User: The target is a phosphohydrolase from Mycobacteriales.

Target sequence: MRLVFDVSTPVIANHTVRSYLFARELAAAKGMRYDDEVVFLTCLLHDLGVTEHGAGSQRFEVDGADAAQRFLLSRGVAEERIRTVWEGIALHTSLGLAERFGAEQAVTFFGISLDIDGRERGLLSGEFVERVLQAWPRHDLGYAIADLIARDVAADPRKAPPFTFPALVHGSGITFEDVVANSGWGDRPVTP

Starting nanobody, numbered sequentially along the chain: EVQLVESGGGLVQPGGSLRLSCAASGRTFDDYTMGWFRQAPGKGRELVASIRIIIDLPYYPDSVEGRFTISRDNAKRMVYLQMNSLRAEDTAVYYCAARGLLSKPEEYEYWGQGTQVTVSS

This is the structural model for those sequences.
């Protein structure tokens, strides 16, 4: 796991650790049972796709999931556990999907989501959150990670397929109407 | 793989303190969760503290929380157990153990030889 700290800036590395700590606490508040090691691996590895180590030509969630899979295969981790980690990483920005795949994917999503957008912060004590932030400072994560994603997309537009989170962050202007208009089928809007 | 060597056991009075040390050798020290277990005569081994090395994250069962503290020194590859307010029921052989990324949380793969702690008036 030293890999995560070797290839990640402090802003990203700290985010992965806070995500795990928040995931555990949210799971406890929700009375969920889960494999703690799988959640640990999923949280810490989940943003490899925004590092030089893990970046490729796919949306960062998938590049990150593939990088985590390669790492865990090299360490002899069982295939079922790797699949769970891959799903948790690939889906970690997909509200409404991650929690349908299993407890570990759901718990991971809850922790990551809280650290990004504050979702369900009210389930945690203010004292606990303050201790986590003191140990693992944010370094303006929200803006820092948005800048990283946008730069990667600007350098390689294949990393922002339409209607994905990277495309939203980059501010790509494509709409579903644009997709229909450029489809070549000649479909026409329904007259109101 | 990792080799573990405990030290610091001995005889102590009730209410006293003792610090156990575990020297770890191995290339991937950071990838381990390290634990202290104890085994009293006629009983099974029980976890008394663990620490996830890479993020310095301790865990304590309810029976020892507040009295025992686990810590690490990465430069020396050492794990410590500080035991305060010792009671007769803490008398046991204490083992240092390690588990890697491949193991479930309850499955420790590497074990030291143990060090005796005796709490007696």
């Amino acid at each position: 796991m030293r890999l995560v700290f070797d290839v990640s800036t402090p802003v990203i590395a700290n985010h992965t650790v806070r995500s795990y700590l928040f995931a555990r606490e949210l799971a406890a508040a929700k009375g969920m049972r889960y494999d703690d090691e799988v959640v640990f691996l999923t949280c810490l590895l989940h943003d490899l796709g925004v590092t030089e180590h893990g970046a490729g030509s796919q949306r960062f969630e998938v590049d990150g999931a593939d990088a985590a899979q390669r790492f865990l295969l090299s360490r002899g981790v069982a295939e079922e556990r790797i699949r769970t980690v891959w799903e948790g990483i690939a889906l970690h920005t997909s509200l409404g999907l991650a929690e349908r795949f299993g407890a570990e994917q759901a718990v991971t999503f809850f922790g990551i989501s809280l650290d990004i957008d504050g979702r369900e912060r009210g389930l945690l004590s203010g004292e606990f959150v303050e201790r986590v932030l003191q140990a693992w400072p944010r370094h303006d994560l929200g803006y820092a990670i948005a800048d990283l994603i946008a730069r990667d997309v600007a350098a390689d537009p294949r990393k922002a397929p339409p209607f994905t989170f990277p495309a939203l962050v980059h501010g790509s202007g494509i709409t579903f109407e644009d997709v229909v208009a450029n489809s070549g089928w000649g479909d026409r809007p329904v007259t109101p | 793989e990792v080799q573990l060597v405990e030290s610091g056991g001995g005889l102590v009075q009730p209410g006293g303190s003792l610090r156990l040390s575990c020297a770890a050798s191995g290339r991937t020290f950071d990838d381990y969760t390290m634990g202290w277990f104890r085994q009293a005569p006629g009983k099974g081994r029980e976890l008394v503290a663990s620490i996830r090395i890479i993020i310095d994250l301790p865990y304590y069962p309810d029976s020892v929380e507040g009295r025992f503290t686990i810590s690490r020194d990465n430069a020396k590859r050492m794990v410590y157990l500080q035991m305060n307010s010792l009671r007769a029921e803490d008398t046991a052989v204490y083992y240092c153990a390690a588990r890697g990324l491949l193991s479930k949380p309850e499955e420790y793969e590497y074990w030291g030889q143990g060090t005796q702690v005796t709490v007696s008036s």

Every structure and binding outcome discussed here is a computational prediction, not a measurement.

What does the binder substitution p.Arg52Tyr do in the first round?

Reply: With p.Arg52Tyr, the nanobody is predicted to bind far worse. Its Arg52, in CDR2, forms salt bridges with target Asp36 and Glu37 and rests against target Phe40. Tyrosine has no positive charge to offer that acidic pair, which may be why the variant cannot be placed reliably. The starting sequence remains the working design.

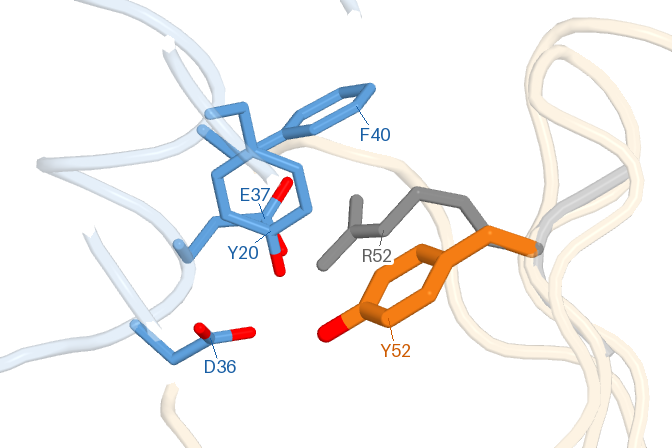
The p.Arg52Tyr variant is overlaid on the earlier pose, with the old side chain gray, the new one orange and target Tyr20, Asp36, Glu37 and Phe40 blue. In every panel, a dashed line is a polar contact in that particular model; some don't hold up in repeat predictions, and the text doesn't count them.

User: What about p.Asp31Ile, in CDR1?

Reply: This variant is also predicted to bind far worse. Binder Asp31 makes a hydrogen bond to the backbone of target Met1 and a salt bridge with target Arg75. An isoleucine side chain can form neither, and no dependable binding arrangement emerges.

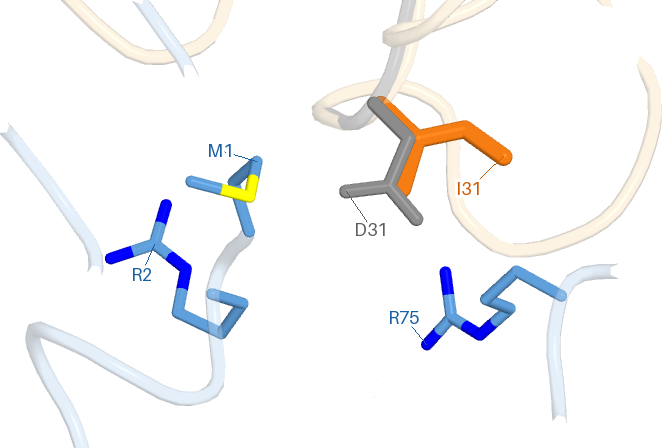
Here p.Asp31Ile is superimposed on the earlier pose beside target Met1, Arg2 and Arg75.

User: How does p.Arg52Ser fare?

Reply: It is predicted to bind far worse than the working design. Serine is polar but short and neutral, so it cannot reproduce arginine's salt bridges to target Asp36 and Glu37. The variant's placement is too uncertain to assign new contacts.

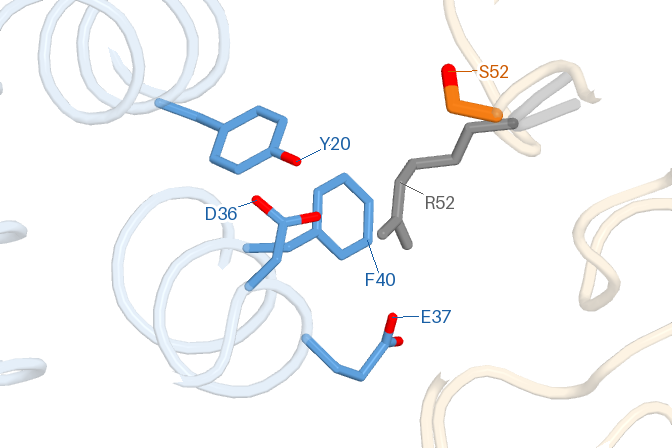
Target Tyr20, Asp36, Glu37 and Phe40 are shown with p.Arg52Ser laid onto the earlier pose.

User: And p.Ile54Tyr, in CDR2?

Reply: Far worse binding is predicted. Binder Ile54 nestles against target Met1, Arg2 and Phe5. Tyrosine's large ring and polar hydroxyl may fit poorly there, though without a trustworthy model of the complex that remains an inference.

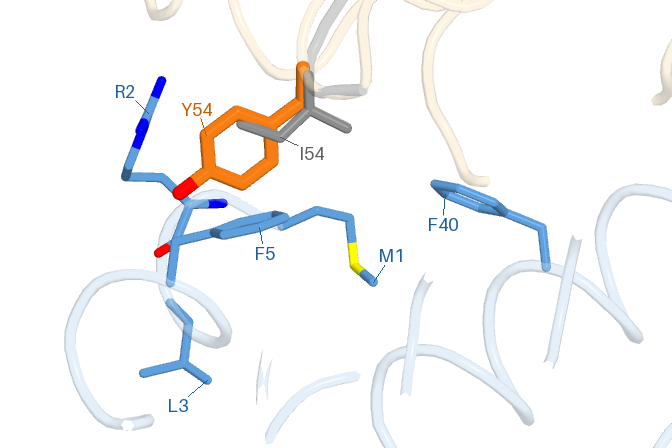
The p.Ile54Tyr variant is placed on the earlier pose near target Met1, Arg2, Leu3, Phe5 and Phe40.

User: What happens with p.Arg52Met?

Reply: The nanobody is again predicted to bind far worse, with no clear position on the target. Methionine is long and flexible like arginine, but uncharged. Together with tyrosine and serine, it suggests that target Asp36 and Glu37 need a positive partner, and that bulk or polarity alone is insufficient.

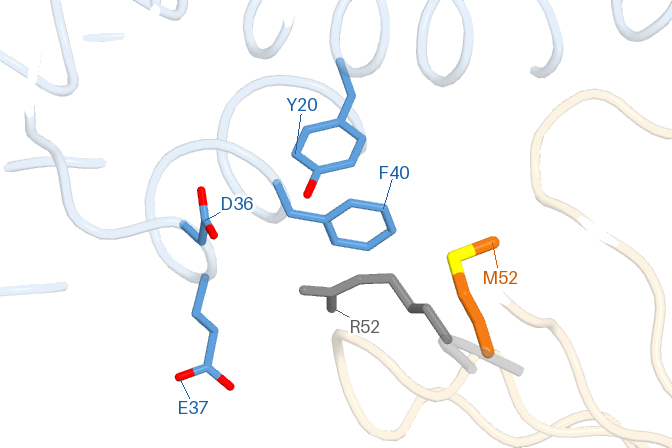
This view shows p.Arg52Met with target Tyr20, Asp36, Glu37 and Phe40.

User: What is the effect of p.Asp31Ala?

Reply: The alanine variant is predicted to bind far worse, leaving the working design unchanged. Its contacts cannot be read reliably. Since small alanine and bulkier isoleucine both fare badly, the likely cause is the missing carboxylate, which engages target Arg75 and the Met1 backbone.

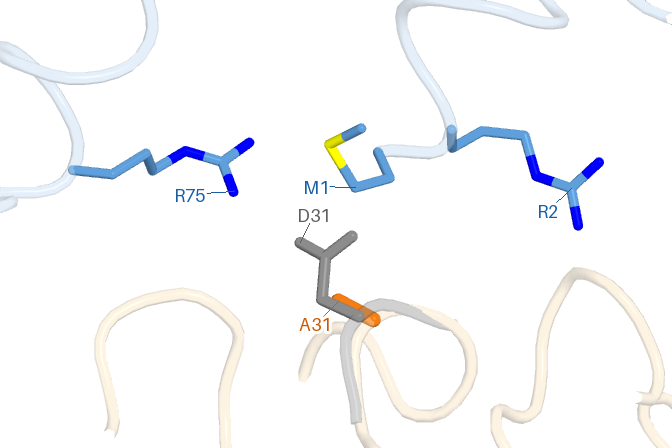
An overlay on the earlier pose shows p.Asp31Ala beside target Met1, Arg2 and Arg75.

User: How about p.Arg99Ser, in CDR3?

Reply: This one is predicted to bind better, and it becomes the working design. Binder Arg99 forms a salt bridge with target Glu37, whereas Ser99 has no lasting contact with the target. Nearby, binder Leu101 leaves target Met1, settles against Leu41 and Arg75, and gains a hydrogen bond from its backbone to target Arg81. The smaller residue may let CDR3 seat itself in a way that outweighs the lost salt bridge.

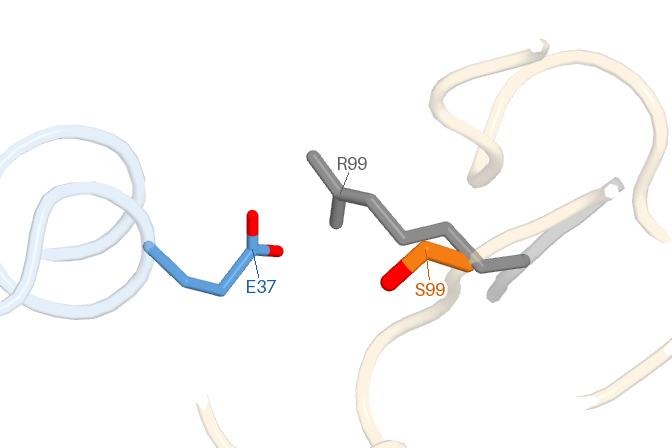
The p.Arg99Ser substitution is drawn with target Glu37.

User: On that background, what does p.Pro105Thr do?

Reply: It is predicted to bind worse, so proline stays. In CDR3, binder Pro105 only grazes target Asp35 and Arg81, and threonine grazes just Arg81. Binder Leu101 regains target Met1 but loses its backbone hydrogen bond to Arg81, while binder Leu102 loses contact with target Gly76. Proline's rigid ring may help hold these neighbors in place.

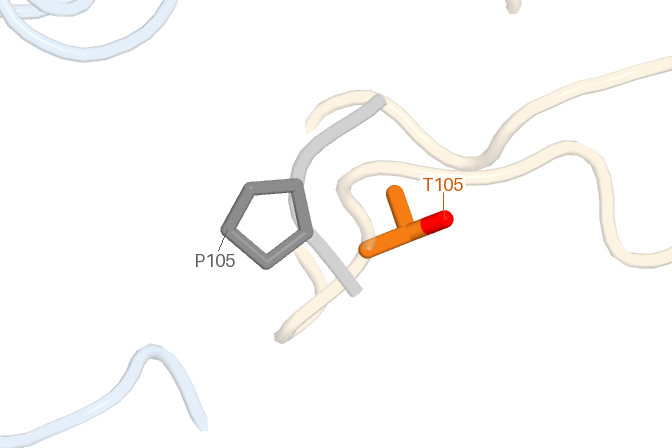
For p.Pro105Thr, the old binder is laid onto the new pose, with no target residue near enough to draw.

User: And p.Asp30Gly, in CDR1?

Reply: With glycine there, the design is predicted to bind far worse. Binder Asp30 forms a salt bridge with target Arg2. Glycine removes that charge and may also loosen the loop, and the variant finds no convincing position on the target.

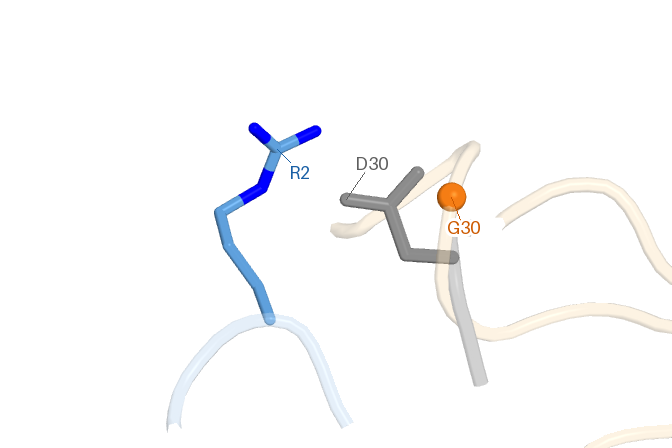
Target Arg2 appears alongside p.Asp30Gly.

User: What comes of p.Ile54Leu?

Reply: The leucine variant is predicted to bind better. In the Ser99 design, binder Ile54 lies against target Arg2, Phe5 and Phe40. Leucine keeps those contacts and adds target Met1. It is the same size but branches farther from the backbone, which may suit this largely nonpolar patch. The working design now carries both Leu54 and Ser99.

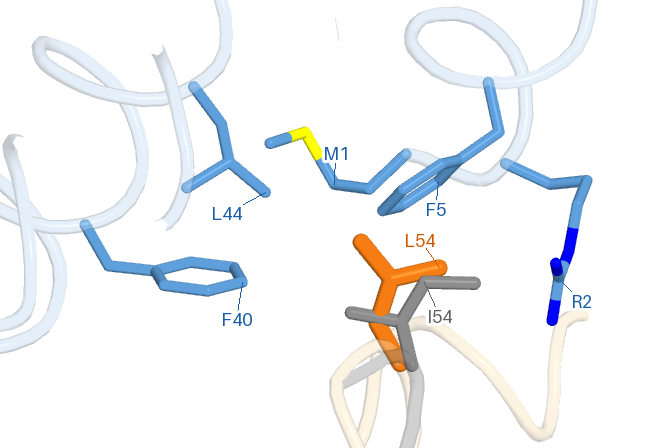
The p.Ile54Leu substitution is shown among target Met1, Arg2, Phe5, Phe40 and Leu44.

User: How does p.Asp30Leu compare with that design?

Reply: Binding is predicted to be worse, so Asp30 is kept. Binder Leu30 still leans against target Arg2 but cannot form the salt bridge, and binder Leu54 loses its own contact with Arg2. Nonpolar contact appears to be an incomplete replacement for charge pairing.

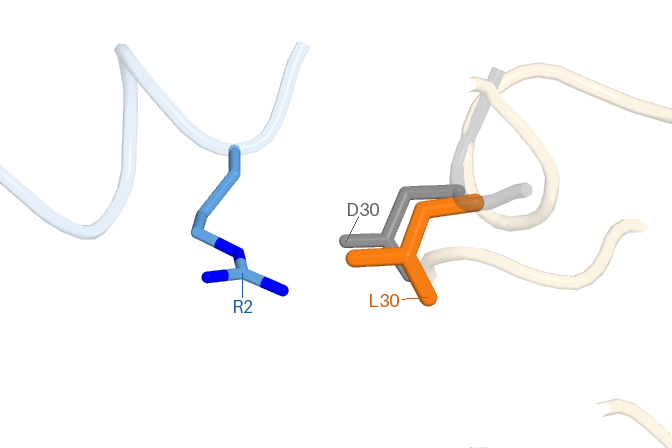
This close-up shows p.Asp30Leu and target Arg2.

User: What about p.Ser103Lys, in CDR3?

Reply: That variant is predicted to bind far worse. Binder residue 103 hydrogen bonds to target Arg81 through its backbone, whether it is serine or lysine. Binder Leu101, however, loses its backbone bond to Arg81 and picks up target Met1. A long, positive side chain may disturb the loop near that arginine.

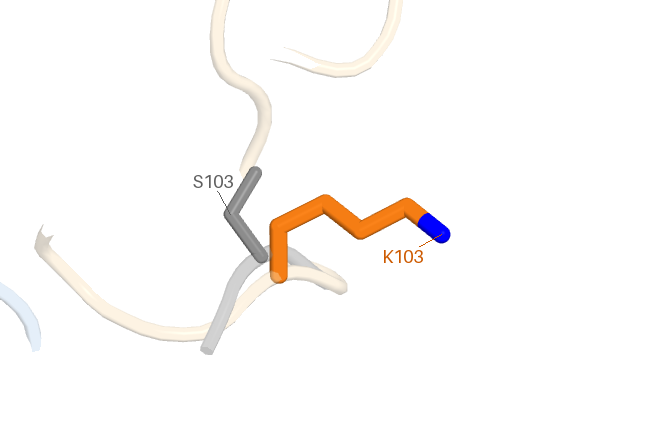
The p.Ser103Lys substitution appears with no target residue close enough to draw.

User: What does the round with p.Pro105Gly show?

Reply: The nanobody is predicted to bind worse. In the current working design, Pro105 rests on target Asp35, while glycine merely brushes target Arg81. Binder Asp30 gains some packing against target Arg2, evidently without compensating. As with threonine, losing proline's backbone constraint is a plausible cause.

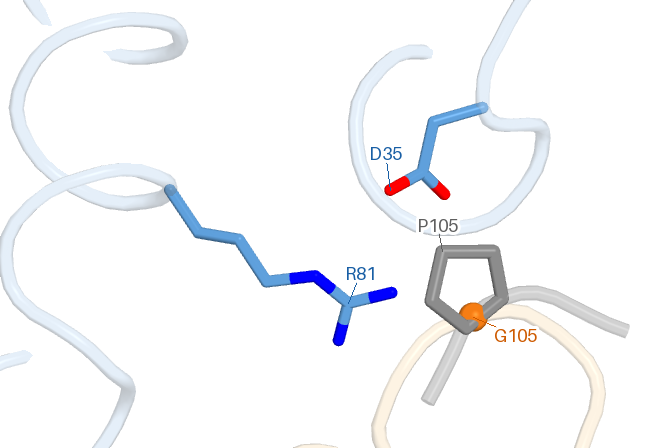
Target Asp35 and Arg81 are drawn with p.Pro105Gly.

User: And p.Ser103Asp?

Reply: Aspartate here gives a design predicted to bind far worse. Its backbone bond to target Arg81 persists. Binder Leu101 trades target Arg75 for Met1, and binder Arg52 gains a hydrogen bond to target Tyr20. Because both charges fare badly at position 103, repulsion from Arg81 cannot be the common explanation. Both variants alter Leu101's contacts, hinting that small, neutral serine preserves the loop's fit, though the contacts do not fully explain such large losses.

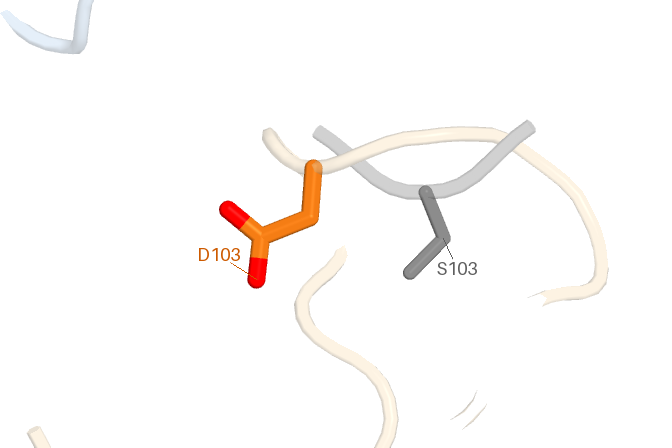
The p.Ser103Asp substitution is shown with no target residue within drawing range.

User: How does p.Asp30Asn turn out?

Reply: It is predicted to bind worse than the working design. Asparagine resembles aspartate in shape but is neutral, and the salt bridge with target Arg2 dwindles to a glancing contact. This close comparison points to the negative charge as the useful feature.

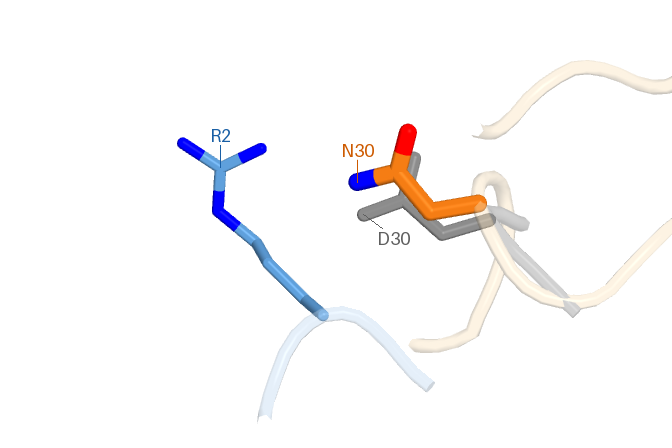
Here p.Asp30Asn is seen with target Arg2.

User: What happens with p.Leu54Ser?

Reply: The serine variant is predicted to bind far worse and is not carried forward. Binder Leu54 sits against target Met1, Arg2, Phe5 and Phe40. Small, polar serine probably leaves that patch poorly covered, although no reliable complex is available to confirm it.

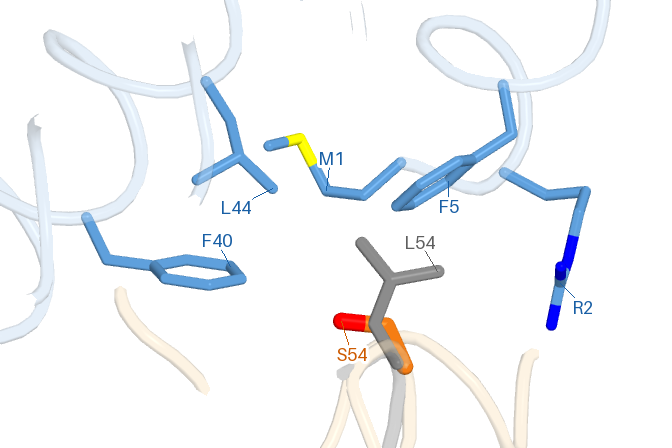
The p.Leu54Ser variant is overlaid on the earlier pose among target Met1, Arg2, Phe5, Phe40 and Leu44.

User: Which design is best overall, and what does this target want from a binder?

Reply: The best design combines p.Ile54Leu and p.Arg99Ser. It is predicted to bind far better than the starting nanobody, with moderate confidence in the modelled interface.

Final sequence: EVQLVESGGGLVQPGGSLRLSCAASGRTFDDYTMGWFRQAPGKGRELVASIRILIDLPYYPDSVEGRFTISRDNAKRMVYLQMNSLRAEDTAVYYCAASGLLSKPEEYEYWGQGTQVTVSS

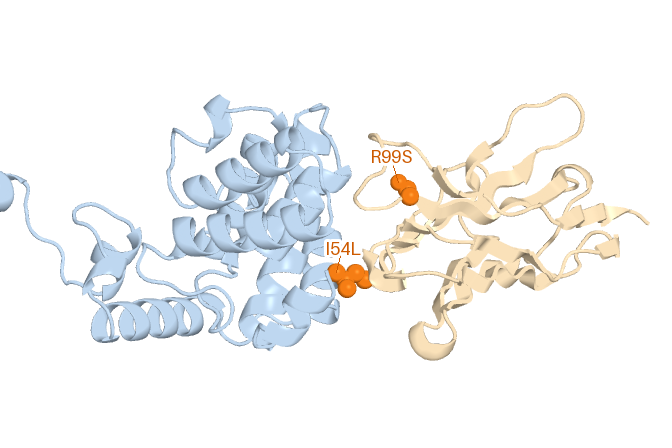
The whole final complex shows the target in pale blue and the binder in pale orange, with the side chains from p.Ile54Leu and p.Arg99Ser as orange spheres.

The predictions favor matched charges in CDR1 and CDR2: binder Asp30 for target Arg2, binder Asp31 for target Arg75 and the Met1 backbone, and binder Arg52 for target Asp36 and Glu37. At binder position 54 they favor a medium-sized aliphatic side chain, with leucine the best of those tried. Binder Ile55 covers target Phe5, Val17, Tyr20, Phe40 and Trp136, and binder Leu57 meets target Leu21, though alternatives at these two positions are untested.

In CDR3, the preference seems to be for a loop shape that sets binder Leu101 against target Leu41 and Arg75, lays binder Leu102 over target Gly76 and Val77, and offers the backbones of residues 101 and 103 to target Arg81. Binder Ser99, Ser103 and Pro105 appear to support that shape, even at the cost of a salt bridge at position 99.

The predictions argue against neutralizing binder positions 30, 31 or 52, putting a bulky aromatic or small polar residue at 54, adding charge at 103, or replacing the proline at 105.